The target was a PqqD family protein from Lactobacillales.

Target sequence: MFELLLDTEFLTFSDQAVLVKEGYIFEINETGEEIIRMIIKGNDIDDIKLYLFEKFNVVDKHELDNDVDNFVEFLLKNELARRVL

Starting nanobody, numbered sequentially along the chain: QVQLVESGGGSVQAGGSLRLSCAASGNTSSIKVFGWFRQAPGKEREGVAALLTPFGPKYYADSVKGRFTVSLDNAKNTVYLQMNSLKPEDTALYYCAAATDVTDLRTASVDDYDYWGQGTQVTVSA

Predicted starting complex, target first:
Amino acid sequence: MFELLLDTEFLTFSDQAVLVKEGYIFEINETGEEIIRMIIKGNDIDDIKLYLFEKFNVVDKHELDNDVDNFVEFLLKNELARRVL
Amino acid sequence: QVQLVESGGGSVQAGGSLRLSCAASGNTSSIKVFGWFRQAPGKEREGVAALLTPFGPKYYADSVKGRFTVSLDNAKNTVYLQMNSLKPEDTALYYCAAATDVTDLRTASVDDYDYWGQGTQVTVSA
Repeated sequence: MFELLLDTEFLTFSDQAVLVKEGYIFEINETGEEIIRMIIKGNDIDDIKLYLFEKFNVVDKHELDNDVDNFVEFLLKNELARRVL
Repeated sequence: QVQLVESGGGSVQAGGSLRLSCAASGNTSSIKVFGWFRQAPGKEREGVAALLTPFGPKYYADSVKGRFTVSLDNAKNTVYLQMNSLKPEDTALYYCAAATDVTDLRTASVDDYDYWGQGTQVTVSA
């Protein structure tokens, strides 16, 4: 399970969502925005994968799961989130 | 293996625009991150922009933020760097790079990138 770090800000401006940490700004797309909103609400990665799979009528579940895993790894490696026991 | 080929470099006056392209071929499904780097004469290679596929987290160096835009055309396996409001300080050899692992987009470490193009020259005159 993962959570955003306390100093990670999630901001939206018209049609643009961003993550901000210590002056670093990461632009994210609409799907990335939905992943962040689900993390903030306390959903785990499996809930996120299931939601996106159903919402977008995804043909390749394995590819979607990998894409979500990579997004979470991005959050960890860029110090935007941490693992929670 | 992945091959990257840059194009679109050239000479332009300050205030002008250029669009760089980087065509990826080979095992392109293994690519997780695209990066743009540049190297000015006498300086070390520095990161300019990076993009995580496919949800598009993008990061830009402070020196180009607001002026440069990175984007990806998945259908063509081609990443772009739109460069607007160019300055003489942007003069450099520009490289496209690809990583098969997720990277820290902020540090733009050359060691994180597995594949590199040959570079395309951008020259901005005053």

All structures and binding outcomes described here were computed rather than measured.

## Variant 1: L52Y+F55I+T103W

After L52Y+F55I+T103W, the binder was predicted to hold the target far more loosely than the starting design, the initial running best. In the binder's CDR2 loop, Leu52 had rested on target Phe71 and Phe74, while Phe55 had nestled among target Thr31, Ile35, Asp67, Val68 and Phe71. In CDR3, Thr103 had made a backbone hydrogen bond to target Asn78. No reliable complex emerged, and no single substitution could be blamed.

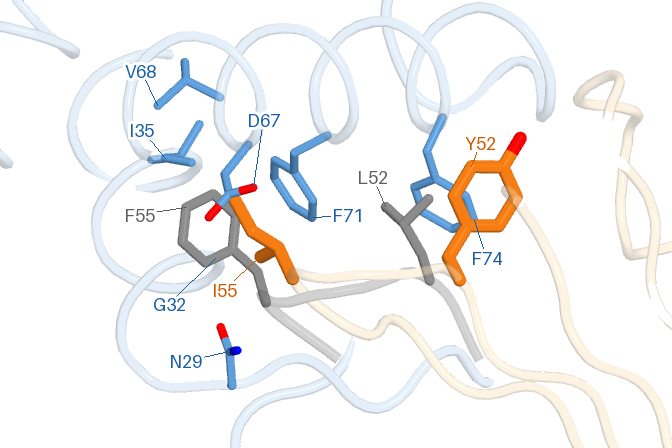
F55I and L52Y near target Ile35, Phe71 and Phe74, with old side chains gray, new ones orange and target residues blue. Here and below, any dashes link polar atoms that lie close in one sampled model; some don't hold up in repeat predictions, and the text doesn't count them.

## Variant 2: F55N+G56H+P57L

With F55N+G56H+P57L, predicted affinity dropped sharply. Binder Gly56 had only grazed the target, whereas Pro57 had lain against target Ile28, Phe71 and Phe74. The variant could not be placed with confidence. Putting polar asparagine into the largely hydrophobic site of binder Phe55 was one plausible cause.

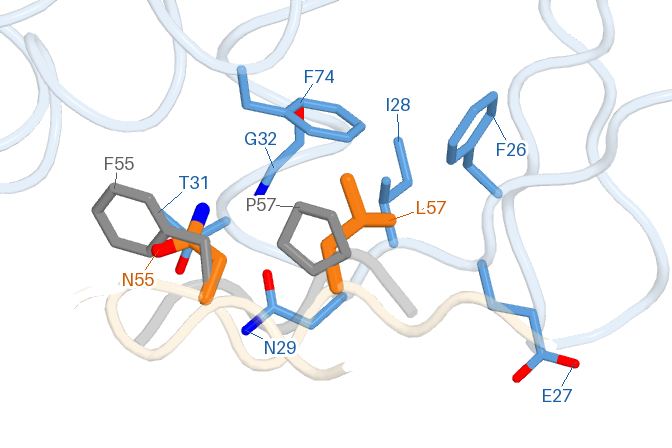
F55N and P57L laid onto the earlier design's pose, near target Ile28, Asn29 and Phe74.

## Variant 3: V102W

V102W yielded a much looser predicted binder. In CDR3, Val102 had fitted against Asn70, Glu73 and Phe74 on a target helix, with a backbone hydrogen bond to target Lys77. The new binding geometry was uncertain, but tryptophan was probably too bulky to lie so close to the helix.

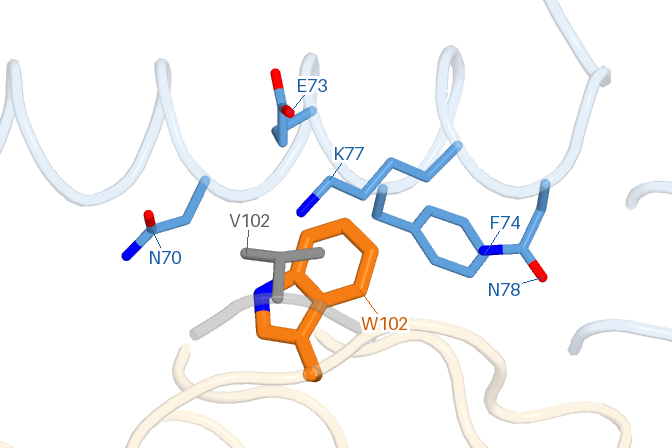
V102W beside target Asn70, Glu73, Phe74 and Lys77.

## Variant 4: G56R

G56R put predicted binding far above the running best and was carried forward. Gly56, in CDR2, had brushed target Glu27, Ile28 and Asn29, and arginine likewise only skimmed Glu27 and Asn29. Elsewhere, binder Asp104 gained contact with target Asn78. These contacts hardly explained so large a gain. Replacing flexible glycine may have steadied the loop.

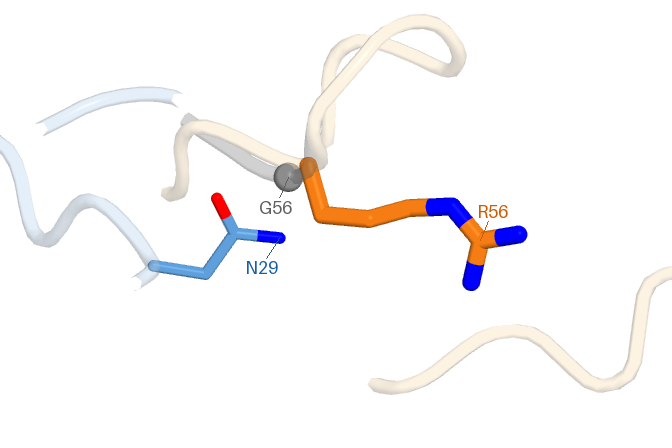
G56R beside target Asn29.

## Variant 5: P57V+D101T+T103I

Once P57V+D101T+T103I was introduced, the modelled interaction strengthened, and this variant became the running best. Binder Pro57 had by then been resting on just target Phe71 and Phe74; valine reached Phe26 and Ile28 as well. In CDR3, position 101 still made no steady contact, and Ile103 kept the backbone hydrogen bond to target Asn78. Broader hydrophobic packing may have helped, although valine was not tested alone.

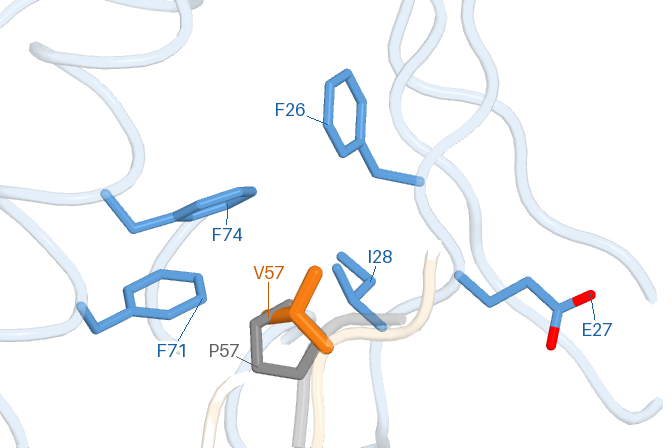
P57V among target Phe26, Ile28, Phe71 and Phe74.

## Variant 6: V102Q+D104T+L105H

V102Q+D104T+L105H was predicted to make the nanobody bind much worse. Binder Val102 had met the target helix, Asp104 had made only glancing contacts, and Leu105 had covered target Phe26 and Phe74. No dependable pose was found. Making two hydrophobic CDR3 side chains more polar may have suited this aromatic patch poorly.

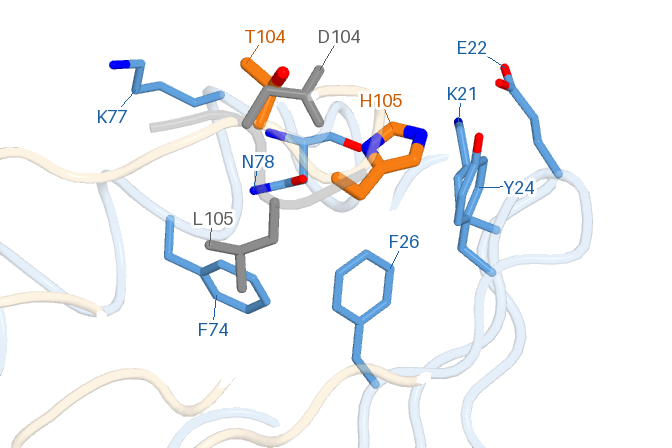
L105H and D104T near target Phe26, Phe74, Lys77 and Asn78.

## Variant 7: P54A+R106K+S109N

After P54A+R106K+S109N, the binder was expected to grip more tightly than the running best, and all three substitutions were kept. Ala54, in CDR2, touched target Asp67 and Asn70 as proline had. Lys106, in CDR3, retained arginine's packing against target Tyr24 and Phe26 and its salt bridge to Glu79, but no longer packed against Asn78 or Glu79. Binder position 109 still had no steady contact, and binder Val57 lost target Phe26. The contacts did not explain the gain.

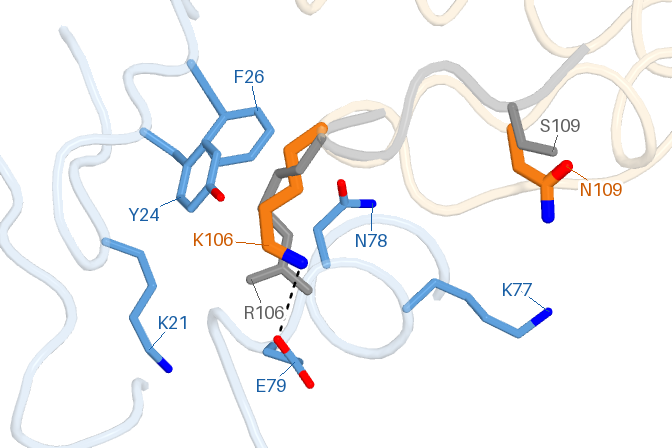
R106K and S109N with target Tyr24, Phe26, Asn78 and Glu79.

## Variant 8: F55Y

With F55Y, predicted affinity stayed about level, so the running best kept Phe55. Tyrosine preserved the backbone hydrogen bond to target Asn29 and the packing against Thr31, Ile35, Asp67, Val68 and Phe71, while binder Val57 regained target Phe26. The aromatic ring appeared to be what mattered, with the hydroxyl merely tolerated.

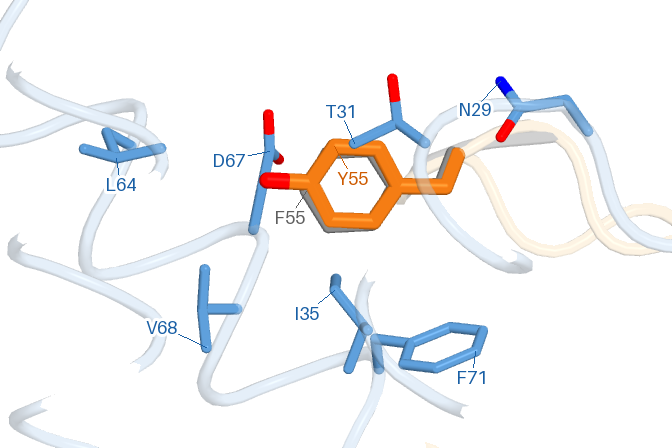
F55Y among target Asn29, Thr31, Ile35, Val68 and Phe71.

## Variant 9: A54P+D104S+N109S

A54P+D104S+N109S gave a far looser binder in the predictions. Restoring binder Pro54 kept contact with target Asp67 but lost Asn70. Binder Ser104 removed a negative charge near target Glu79 and hydrogen-bonded to target Asn78, yet binder Ile103 lost its backbone bond to that same residue. Any benefit from easing the repulsion was apparently outweighed, though the three effects could not be separated.

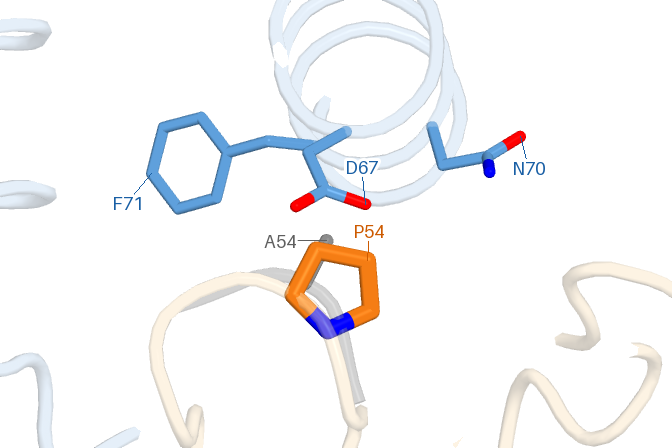
A54P beside target Asp67, Asn70 and Phe71.

## Variant 10: K58R

K58R left computed binding roughly even with the running best and was not adopted. Lys58, in CDR2, had formed a backbone-to-backbone hydrogen bond with Glu27 on a target strand. Arginine kept it and added a salt bridge to Glu27, but binder Val102 lost its backbone bond to target Lys77. The gain and loss may have cancelled.

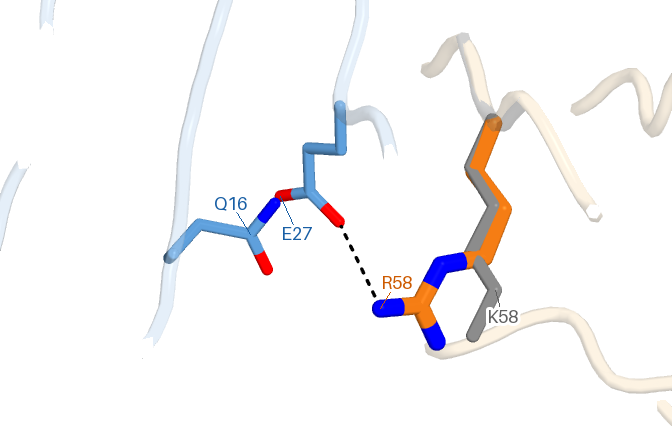
K58R near target Gln16 and Glu27.

## Variant 11: A54L+F55S+V102Q

Once A54L+F55S+V102Q was introduced, the predicted interaction weakened greatly. Binder Ala54, Phe55 and Val102 had all touched the target's helical stretch from Asp67 to Phe74. The variant had no trustworthy pose, perhaps because it added bulk at one point along that surface and polarity at two others.

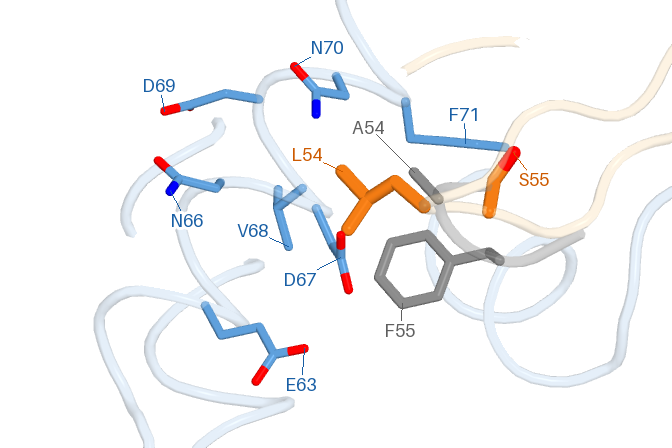
F55S and A54L laid onto the earlier design's pose, near target Asp67, Val68, Asn70 and Phe71.

## Variant 12: F55S

F55S alone was predicted to make the nanobody bind far worse. No convincing complex was obtained. Small, polar serine presumably could not replace the phenyl ring against target Ile35, Val68 and Phe71. This substitution was thus enough to cause a large loss without its two companions from the previous variant.

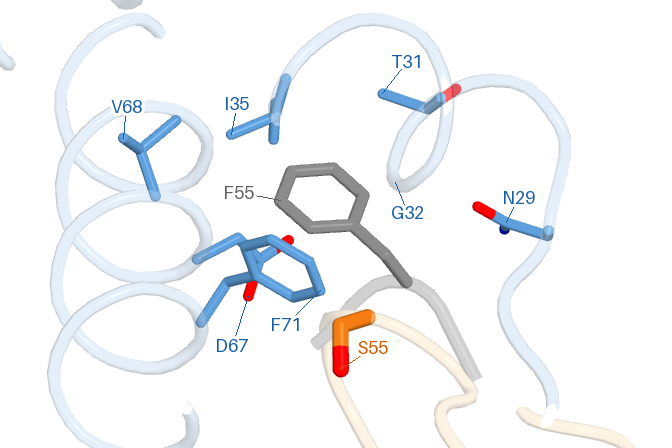
F55S laid onto the earlier design's pose, among target Thr31, Ile35, Val68 and Phe71.

## Variant 13: L52P+K58R+D104E

After L52P+K58R+D104E, the binder's modelled hold was much looser than that of the running best. Its placement was uncertain. K58R alone had been neutral, and binder Glu104 retained the negative charge that had sat near target Glu79. Suspicion therefore fell, without proof, on binder Pro52, which could distort the backbone and forfeit leucine's packing against target Phe71 and Phe74.

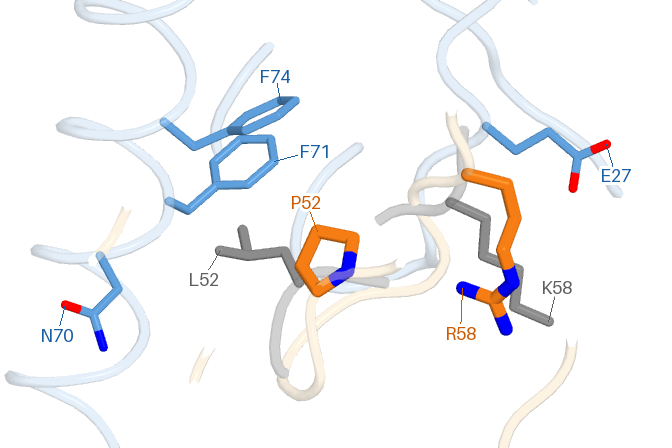
K58R and L52P with target Glu27, Phe71 and Phe74.

## Variant 14: F55N+V102Y+K106W

With F55N+V102Y+K106W, predicted affinity fell steeply. The binder gave up its ring at 55, took on bulk where Val102 had met the target helix, and lost the charge at 106 that had paired with target Glu79. Any of these could have hurt, and there was no reliable structure to distinguish them.

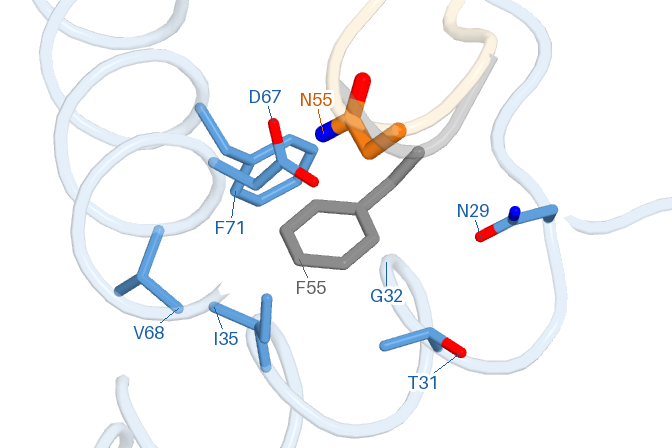
F55N laid onto the earlier design's pose, among target Asn29, Ile35, Val68 and Phe71.

## Variant 15: R56Q

R56Q yielded a binder predicted to be about equivalent to the running best, which kept Arg56. Like arginine, glutamine only brushed target Glu27 and Asn29. The earlier gain from G56R therefore probably owed little to positive charge, and may have come from replacing glycine.

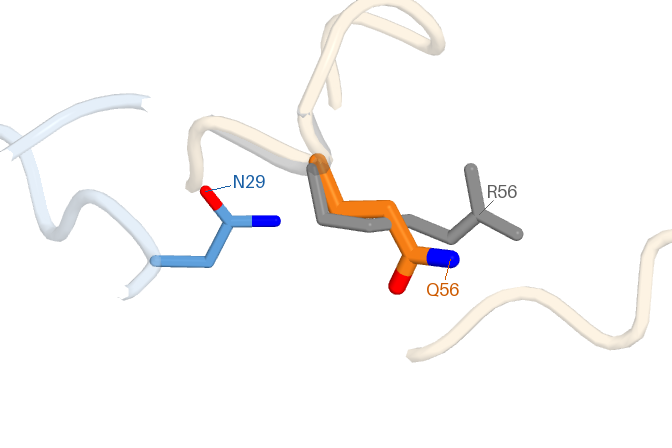
R56Q beside target Asn29.

## Variant 16: F55R

F55R sent predicted binding far below the running best. The new contacts could not be established. Arginine is large, but it would bring a charge among target Ile35, Val68 and Phe71, where the phenyl ring had sat. Size alone did not seem to satisfy this site.

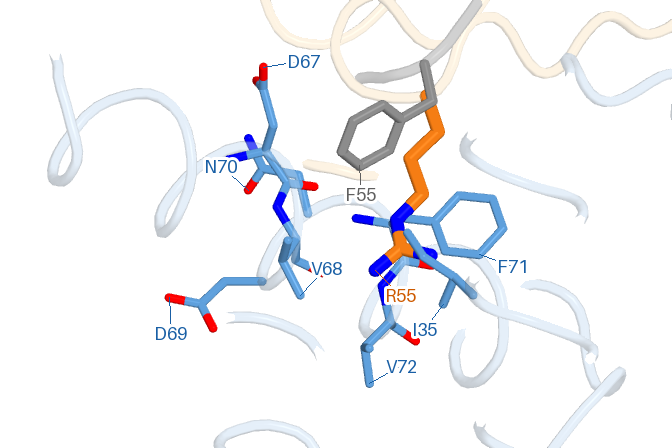
F55R laid onto the earlier design's pose, near target Ile35, Asp67, Val68 and Phe71.

## Variant 17: A54L

Once A54L was introduced, the computed interaction weakened sharply. Alanine had touched target Asp67 and Asn70, whereas leucine met Asn70 and Phe71. Although binder Val57 gained target Phe26, binder Lys32, Leu52 and Phe55 lost target Asn70, Phe71 and Val68, respectively. The larger side chain seemed to wedge its neighbors away from the helix.

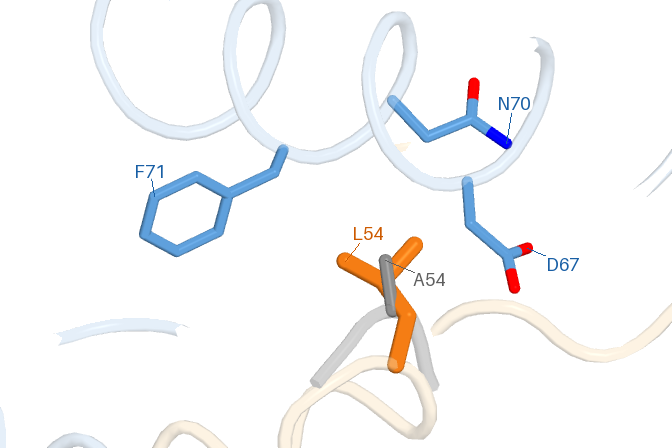
A54L beside target Asp67, Asn70 and Phe71.

## Variant 18: V57Y

V57Y was expected to make the nanobody bind much worse. Tyrosine kept valine's contacts with target Ile28, Phe71 and Phe74 and added Phe26 and Glu27, while binder Asp104 gained target Asn78. These contacts did not account for the loss, though the large ring may have crowded the space between the target's strand and helix.

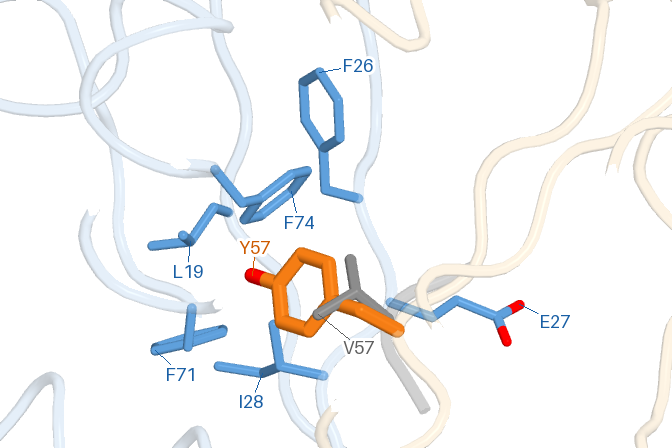
V57Y among target Phe26, Glu27, Ile28, Phe71 and Phe74.

## What the predictions favored

The overall best was variant 7, carrying P54A+G56R+P57V+D101T+T103I+R106K+S109N. It was predicted to bind far better than the starting design, with a confidently modelled interface.

Final sequence: QVQLVESGGGSVQAGGSLRLSCAASGNTSSIKVFGWFRQAPGKEREGVAALLTAFRVKYYADSVKGRFTVSLDNAKNTVYLQMNSLKPEDTALYYCAAATTVIDLKTANVDDYDYWGQGTQVTVSA

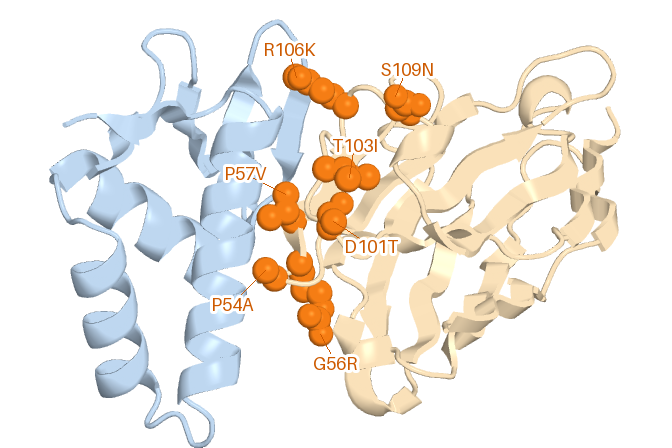
The whole final complex, with the target pale blue, the binder pale orange and side chains that differ from the start as orange spheres.

The predictions favored a binder whose CDR2 and CDR3 covered the hydrophobic surface around target Phe26, Phe71 and Phe74. In CDR2, that meant phenylalanine or tyrosine at 55, with small alanine at 54 and compact valine at 57. Arginine or glutamine was preferred to glycine at 56, despite scant contact. Binder Leu52, Val102 and Leu105 supplied further aliphatic packing, although 52 and 105 were only changed in combinations.

Around this core, binder Tyr59 and Lys106 lay against target Tyr24 and Phe26, and either lysine or arginine at 106 paired with target Glu79. Backbone hydrogen bonds tied binder positions 55 and 58 to target Asn29 and Glu27, and binder positions 102, 103 and 105 to target Lys77 or Asn78.

The predictions argued most clearly against small polar or charged side chains at binder position 55, and against bulky ones such as leucine at 54, tyrosine at 57 and tryptophan at 102.